# Mutating a helical minibinder against a Kitasatospora anti-sigma factor antagonist

The starting design was a 93-residue helical minibinder, set against an anti-sigma factor antagonist from an unclassified Kitasatospora. All structures and binding outcomes here were computed, and none was measured.

Target sequence: MFNAHMGRVGPGVVVLALEGELDYHSVVQVDEALAAVQEDGPVNVLIADCAALDYCDSTGVSALIRCYTAVQGAGGSFRIAEIPANLGRMFEITGLSSLFTCHDTVAAALKDVAAQAGDGSDEAGAAVPSELTEEGQWR

Starting binder: SEAEELARAVRRLRARAEEYLEALDEAFEELERLLPGRRREIREFEREARWILRAFVGIVIDLLQRGDLSEEEVRDAIDMVYENLRELIRRQQ

Backbone model:
């Protein structure tokens, strides 16, 4: 059983809680949840909360990349909280860690978001970074 | 057609990934021979490495099919991940 529950926790700040197995059968629920929250109002920050995520394969990671792309394309930022250890290691080996801002907890992500709101930083983000550097970093 | 060209690109990239998976199989067999006292640990690493490569290939082929990456970029990304995995295997020795 998979569930994608979203909740606004502040102006333009959305937490997307992922529960269960994110795979070929369930990724559509993430796509639908994201579309609904973006129709509902601005999403300046989306935090994917993985605390209850039991399984995530490549199809699941592709869905997370779609979240990144959609939020960045609308001028927002995307964060991942409580990433499973195997996914974190995969991100490091593949260089995807340079794409996602990962946090230990949703609370840590929210604290970082509040600190950045004081700085006024923006990224004019297109979709997925278009190339991989010689050092194994995505740009 | 564009669809036919994309399908051929996907087939080339999948074939490249299969060659790398076979090369990983050989590398892990050699590692087990070199470090027989660590066989269980090496097999766990092998499962992880193969999963990472297969998962990453799926991800970047999806990006290719969406038009987000070129065949060359996907190939270079797959090559880089393979080299990173080979480095990790080499460090076990």
């Amino acid at each position: 059983m998979f569930n994608a529950h979203m909740g606004r926790v502040g102006p333009g700040v959305v937490v997307l809680a992922l529960e269960g197995e994110l795979d070929y059968h369930s990724v559509v629920q993430v796509d639908e949840a994201l579309a609904a929250v973006q129709e509902d109002g601005p999403v300046n920050v989306l935090i994917a909360d993985c605390a209850a995520l039991d399984y995530c394969d490549s199809t699941g990671v592709s869905a997370l990349i779609r979240c990144y792309t959609a939020v960045q394309g609308a001028g927002g930022s995307f964060r991942i909280a409580e990433i499973p250890a195997n996914l974190g290691r995969m991100f490091e080996i593949t260089g995807l860690s340079s794409l996602f801002t990962c946090h230990d907890t949703v609370a840590a992500a929210l604290k970082d978001v509040a600190a950045q709101a004081g700085d006024g930083s923006d990224e004019a983000g297109a979709a997925v970074p278009s190339e991989l550097t010689e050092e194994g970093q995505w740009r | 057609s564009e669809a036919e060209e994309l399908a051929r690109a996907v087939r080339r990239l999948r074939a490249r990934a299969e060659e790398y998976l076979e090369a990983l199989d050989e590398a892990f067999e050699e590692l087990e021979r070199l470090l027989p006292g660590r066989r269980r640990e090496i097999r766990e690493f092998e499962r992880e490495a193969r999963w990472i490569l297969r998962a990453f290939v799926g991800i970047v082929i999806d990006l290719l099919q969406r038009g987000d990456l070129s065949e060359e970029e996907v190939r270079d990304a797959i090559d880089m991940v393979y080299e990173n995995l080979r480095e990790l295997i080499r460090r076990q020795q």

The binder sat on the target mainly through helices 2 and 3. From helix 2, W51, I52, F56 and I59 covered a largely hydrophobic patch around target M90, while E48 formed a salt bridge with target R89. From helix 3, L85 and L88 rested on target I93, whose backbone was hydrogen-bonded to binder N84.

Each mutant was made from, and compared with, the best design so far, called the reference.

## Mutant 1: I to V at position 52, V to A at position 81

Binder I52 in helix 2 lay against target M90 and I93, and V81 in helix 3 against target T94. Per the model, shortening both probably did not alter affinity, and the starting design remained the reference.

The smaller residues kept the same partners, but the pose shifted. Binder W51 left target L87 and M90, and F56 left W138, while new contacts formed with target S62, I65 and I93. These gains may have offset the losses.

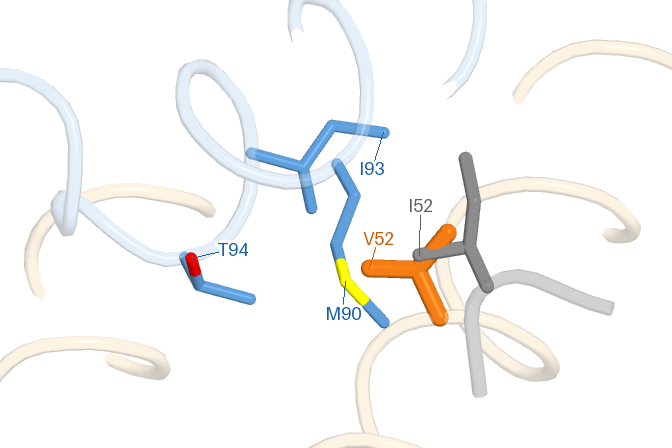
I to V at position 52 beside target M90, I93 and T94, with the old side chain gray, the new one orange and target residues blue. Each close-up shows one of several predicted models, with close polar atoms joined by dashes; the text counts only contacts that most of the models share.

## Mutant 2: A to G at position 15, W to R at position 51

Binder A15 in helix 1 had no lasting target contact, whereas W51 covered target L87 and M90. The variant was predicted to be a far worse binder than the reference.

It could not be placed reliably on the target. Arginine would bring charge to a hydrophobic patch and glycine can loosen a helix, so either could have been responsible.

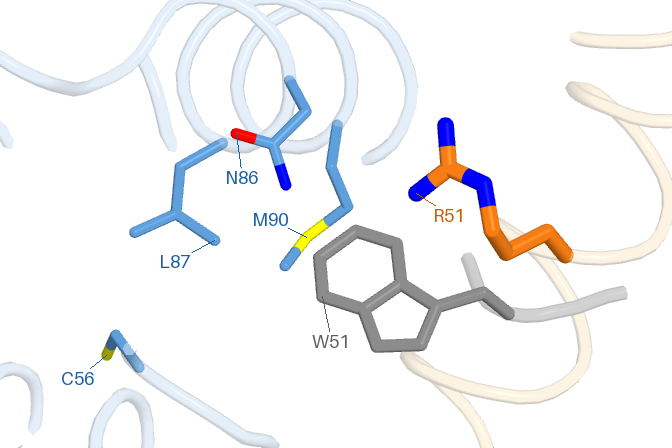
W to R at position 51, with target C56, N86, L87 and M90.

## Mutant 3: E to Y at position 48, E to D at position 73

Binder E48 made the salt bridge to target R89, and E73 in helix 3 only grazed target S130 and E131. With both mutations, predicted binding was greatly diminished.

Y48 lay against target N86 and R89 and hydrogen-bonded to the backbone of N86 and M90. D73 had no stable contact, and binder W51 lost target L87. The new hydrogen bonds may have been a poor substitute for the charge pair.

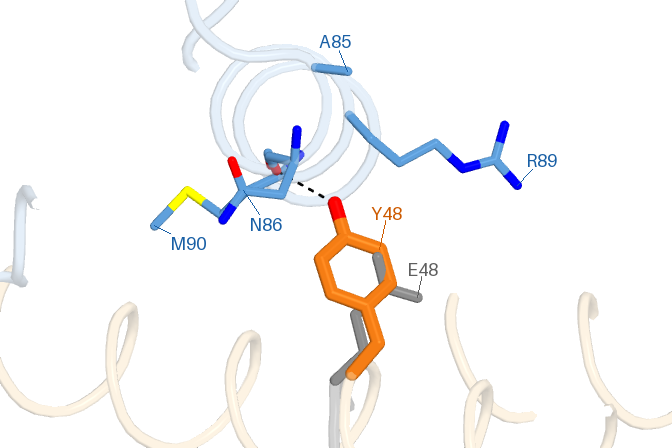
E to Y at position 48, with target A85, N86, R89 and M90.

## Mutant 4: E to N at position 48, L to I at position 69

Binder E48, the partner of target R89, was changed along with L69, a loop residue touching target S130 and W138. The variant's modelled binding underperformed the reference.

N48 made no lasting contact, I69 kept only S130, and binder W51 again lost target L87. The missing salt bridge was a plausible cause, as in mutant 3, though losing the loop's contact with W138 may also have mattered.

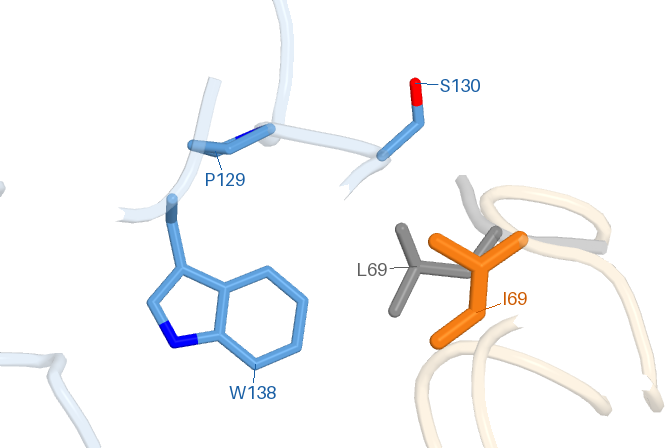
L to I at position 69, with target P129, S130 and W138.

## Mutant 5: E to Q at position 73, L to W at position 85

In binder helix 3, E73 brushed target S130 and E131, and L85 rested on target I93. By the model's estimate, the pair probably lowered affinity sharply.

No dependable pose emerged. Tryptophan may have been too bulky beside I93, although its effect was not separated from that of Q73.

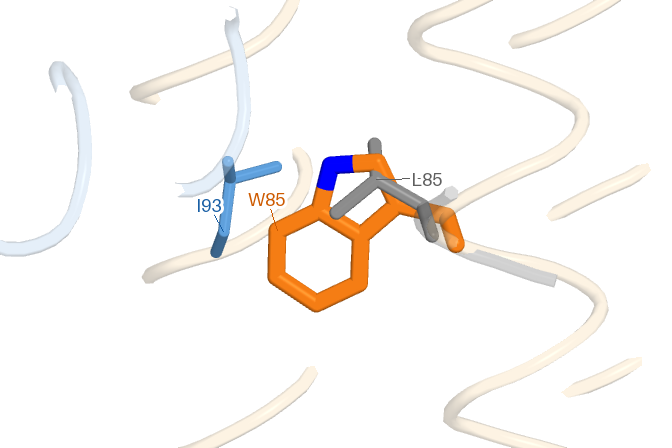
L to W at position 85, overlaid on the earlier design's pose, with target I93.

## Mutant 6: F to D at position 56, V to F at position 81

Binder F56 touched target T94 and W138, and V81 met T94 from the neighbouring helix. The variant came out as a much worse predicted binder than the reference.

Its position on the target was uncertain. Aspartate would replace a ring with a charge that is costly to bury, and phenylalanine might crowd a site that had accepted valine and alanine.

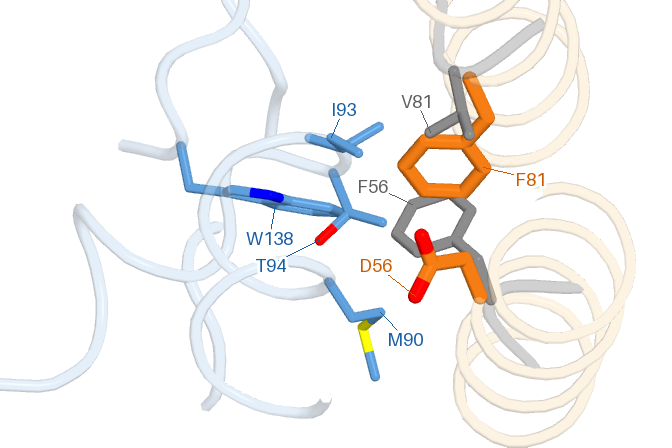
F to D at position 56 and V to F at position 81, overlaid on the earlier design's pose, with target M90, I93, T94 and W138.

## Mutant 7: I to F at position 52, A to I at position 55

Binder I52 sat on target M90 and I93, while A55, a turn along helix 2, scarcely reached target S58. In this mutant, computed binding was heavily reduced.

No convincing complex was found. A ring may not have fitted where isoleucine and valine had, or the β-branched I55 may have suited its site poorly.

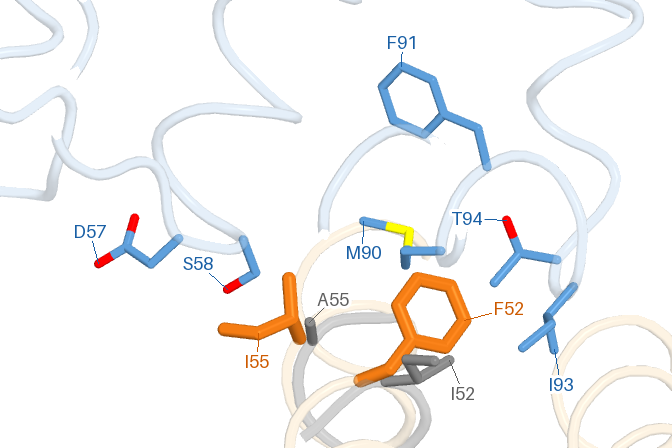
I to F at position 52 and A to I at position 55, overlaid on the earlier design's pose, with target D57, S58, M90, F91, I93 and T94.

## Mutant 8: R to M at position 66, L to I at position 88

Binder R66 in helix 2 lay against the target's own R66, bringing like charges together, and binder L88 touched target I93. The variant's predicted binding paralleled the reference, which was kept.

M66 had no persistent contact, so any relief from repulsion may have been cancelled by lost packing. I88 stayed on I93, as might be expected of a similar hydrophobic side chain.

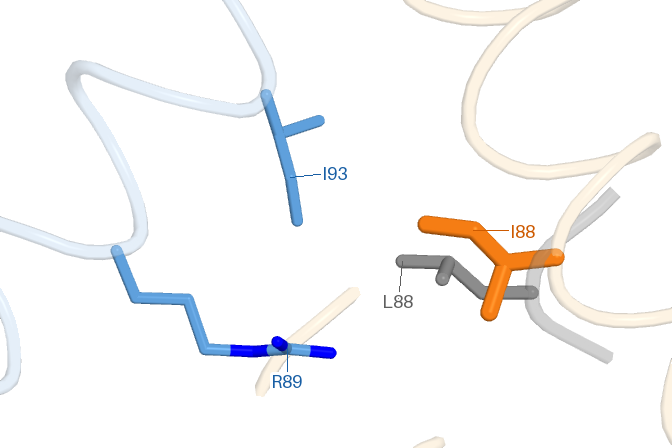
L to I at position 88, with target R89 and I93.

## Mutant 9: D to E at position 62, M to I at position 80

Binder D62 in helix 2 lightly touched target S62 and R66, and M80 in helix 3 lay on target L132. Per the model, these mutations probably left affinity about the same, and they were not carried forward.

E62 hydrogen-bonded to target S62 and formed a salt bridge with target R66, while I80 kept L132. The new polar bonds may have gained little because they competed with water.

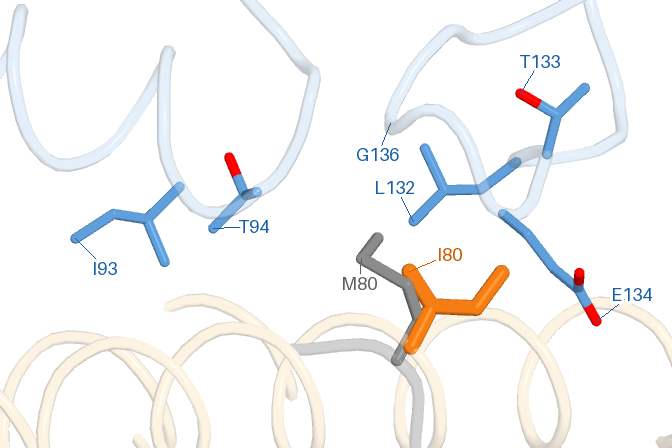
M to I at position 80, with target I93, T94, L132, T133, E134 and G136.

## Mutant 10: E to R at position 48, A to E at position 77

Binder E48 paired with target R89, and A77 in helix 3 sat against target W138. Relative to the reference, the variant was expected to be a far poorer binder.

It had no trustworthy pose. R48 would face a like charge, consistent with the earlier losses at this position, and E77 would press an acid against a tryptophan ring.

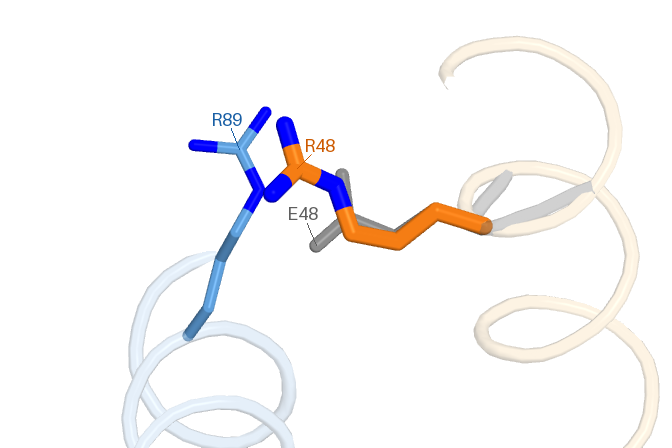
E to R at position 48, overlaid on the earlier design's pose, with target R89.

## Mutant 11: L to R at position 35, I to V at position 59

Binder L35, in a loop, had no regular target contact, while I59 touched target S58, V61 and M90. Predicted binding was enhanced, and this mutant became the reference.

R35 also stayed off the target. V59 kept S58 and V61 but gave up M90, which binder F56 now touched. The shorter side chain may have let helix 2 settle more comfortably, though an indirect effect of R35 could not be excluded.

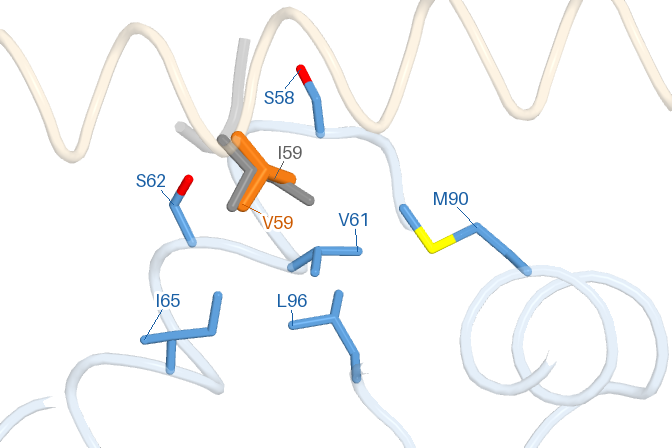
I to V at position 59, with target S58, V61, S62, I65, M90 and L96.

## Mutant 12: A to D at position 55, M to S at position 80

In the new reference, binder A55 skimmed target S58 and M90, and M80 lay on target L132. The variant's computed binding fell far short of the reference.

D55 rested on S58, and S80 had no sustained contact. Serine was probably too short to reach L132, and aspartate may have been unwelcome near the target's acidic D57 and hydrophobic M90.

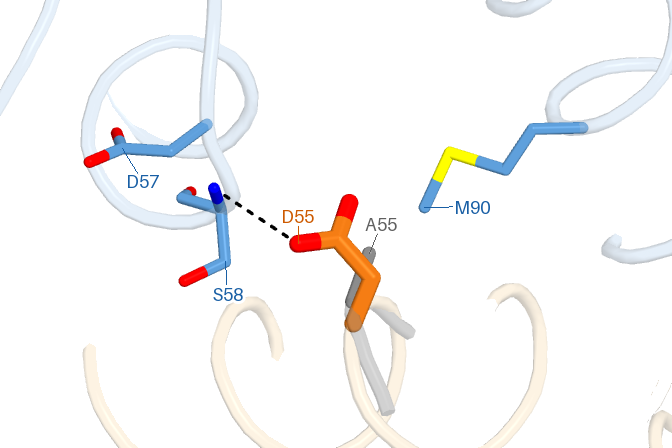
A to D at position 55, with target D57, S58 and M90.

## Mutant 13: F to V at position 45, L to M at position 88

Binder F45 in helix 2 made only glancing contact with target R89, and L88 touched target I93. According to the model, the pair probably made little difference to affinity, so the reference stood.

V45 was out of contact and M88 just brushed I93. Binder M80 lost target L132, and D62 lost a hydrogen bond that it made to target S62 in the reference. These contacts did not explain the unchanged outcome.

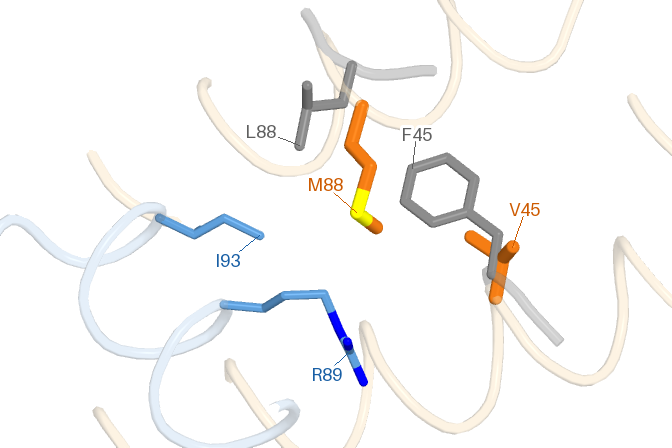
L to M at position 88 and F to V at position 45, with target R89 and I93.

## Mutant 14: A to F at position 55, M to R at position 80

Binder A55 sat at the edge of contact with target S58 and M90, and M80 touched target L132. The variant was a better predicted binder than the reference and took its place.

F55 spread over target D57, S58, V61, L87 and M90, with a backbone hydrogen bond to S58, while binder F56 gave up M90. R80 kept L132 and also reached target E134. The ring likely filled space that alanine had left open, and the long arginine suited a site with both nonpolar and acidic neighbours. Neither mutation was tested alone.

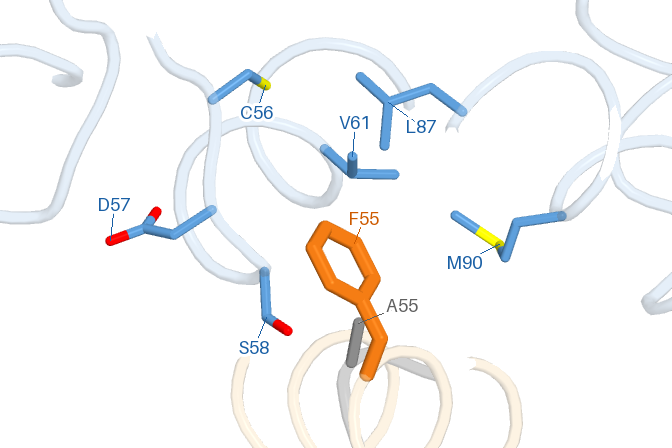
A to F at position 55, with target C56, D57, S58, V61, L87 and M90.

## Mutant 15: R to L at position 66, L to E at position 85

Binder R66 faced target R66, and binder L85 lay on target I93. With these mutations, modelled binding dropped steeply.

The binder could not be positioned with confidence. Methionine had been tolerated at position 66 in mutant 8, so a charge against the hydrophobic I93 seemed the likelier cause.

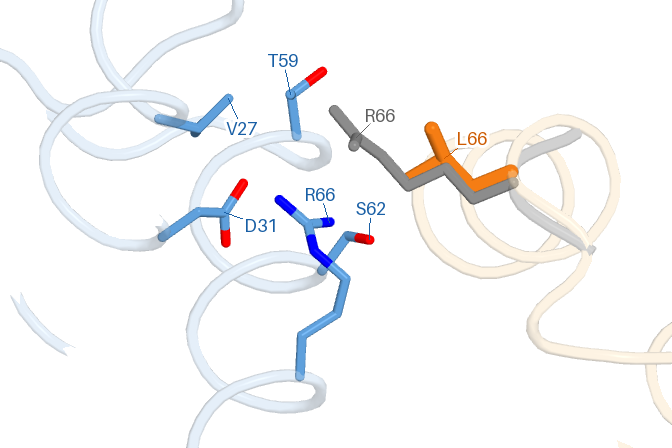
R to L at position 66, overlaid on the earlier design's pose, with target V27, D31, T59, S62 and R66.

## Mutant 16: F to W at position 55, L to E at position 88

Binder F55 covered the patch between target S58 and M90, and L88 touched target I93. The variant's predicted binding lagged far behind the reference.

No reliable pose was obtained. Tryptophan may have outgrown the space that phenylalanine filled, and glutamate put a charge where leucine, isoleucine and methionine had all been accepted.

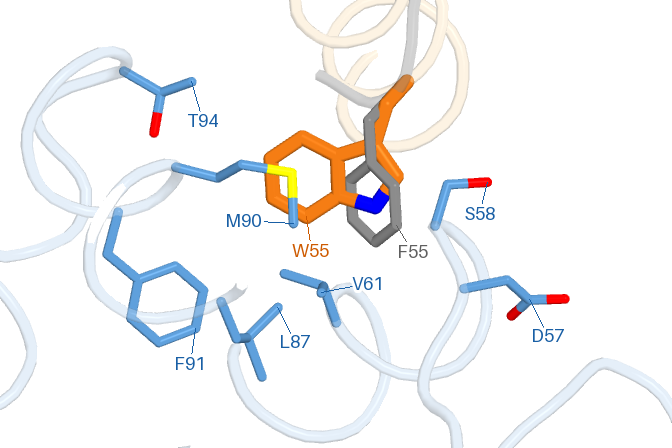
F to W at position 55, with target D57, S58, V61, L87, M90, F91 and T94.

## The final design

Mutant 14 was the best overall, with a confidently modelled interface and far better predicted binding than the start. It carried L to R at position 35, A to F at position 55, I to V at position 59 and M to R at position 80.

Final binder: SEAEELARAVRRLRARAEEYLEALDEAFEELERLRPGRRREIREFEREARWILRFFVGVVIDLLQRGDLSEEEVRDAIDRVYENLRELIRRQQ

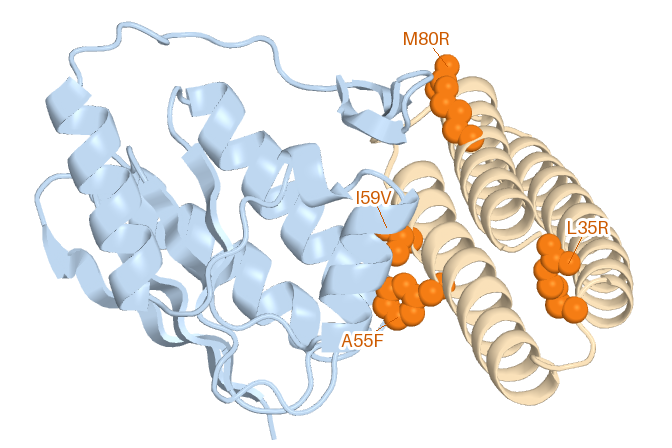
The whole final complex, with the target pale blue, the binder pale orange and side chains that differ from the start as orange spheres.

## What this target wants from a binder

The predictions favored a closely fitted hydrophobic face on helix 2: W51 and I52 on target M90, F55 between target S58 and M90, F56 on target T94, L96 and W138, and V59 on target S58 and V61. On helix 3 they favored small nonpolar residues at 77 and 81, leucine at 85 and a similar aliphatic residue at 88. N84 supplied a hydrogen bond to the backbone of target I93.

Around that core, the predictions favored glutamate at binder position 48 for target R89, and a side chain at 80 large enough to reach target L132, with arginine also meeting E134. An acid at 62 could pair with target R66, though lengthening it showed no gain.

Because mutations came in pairs, the warnings are inferences. The predictions argued against replacing E48, placing charge at 51, 55, 56, 77, 85 or 88, and adding large rings at 52, 81 or 85. At position 55 they favored phenylalanine, but not the variants carrying isoleucine or tryptophan.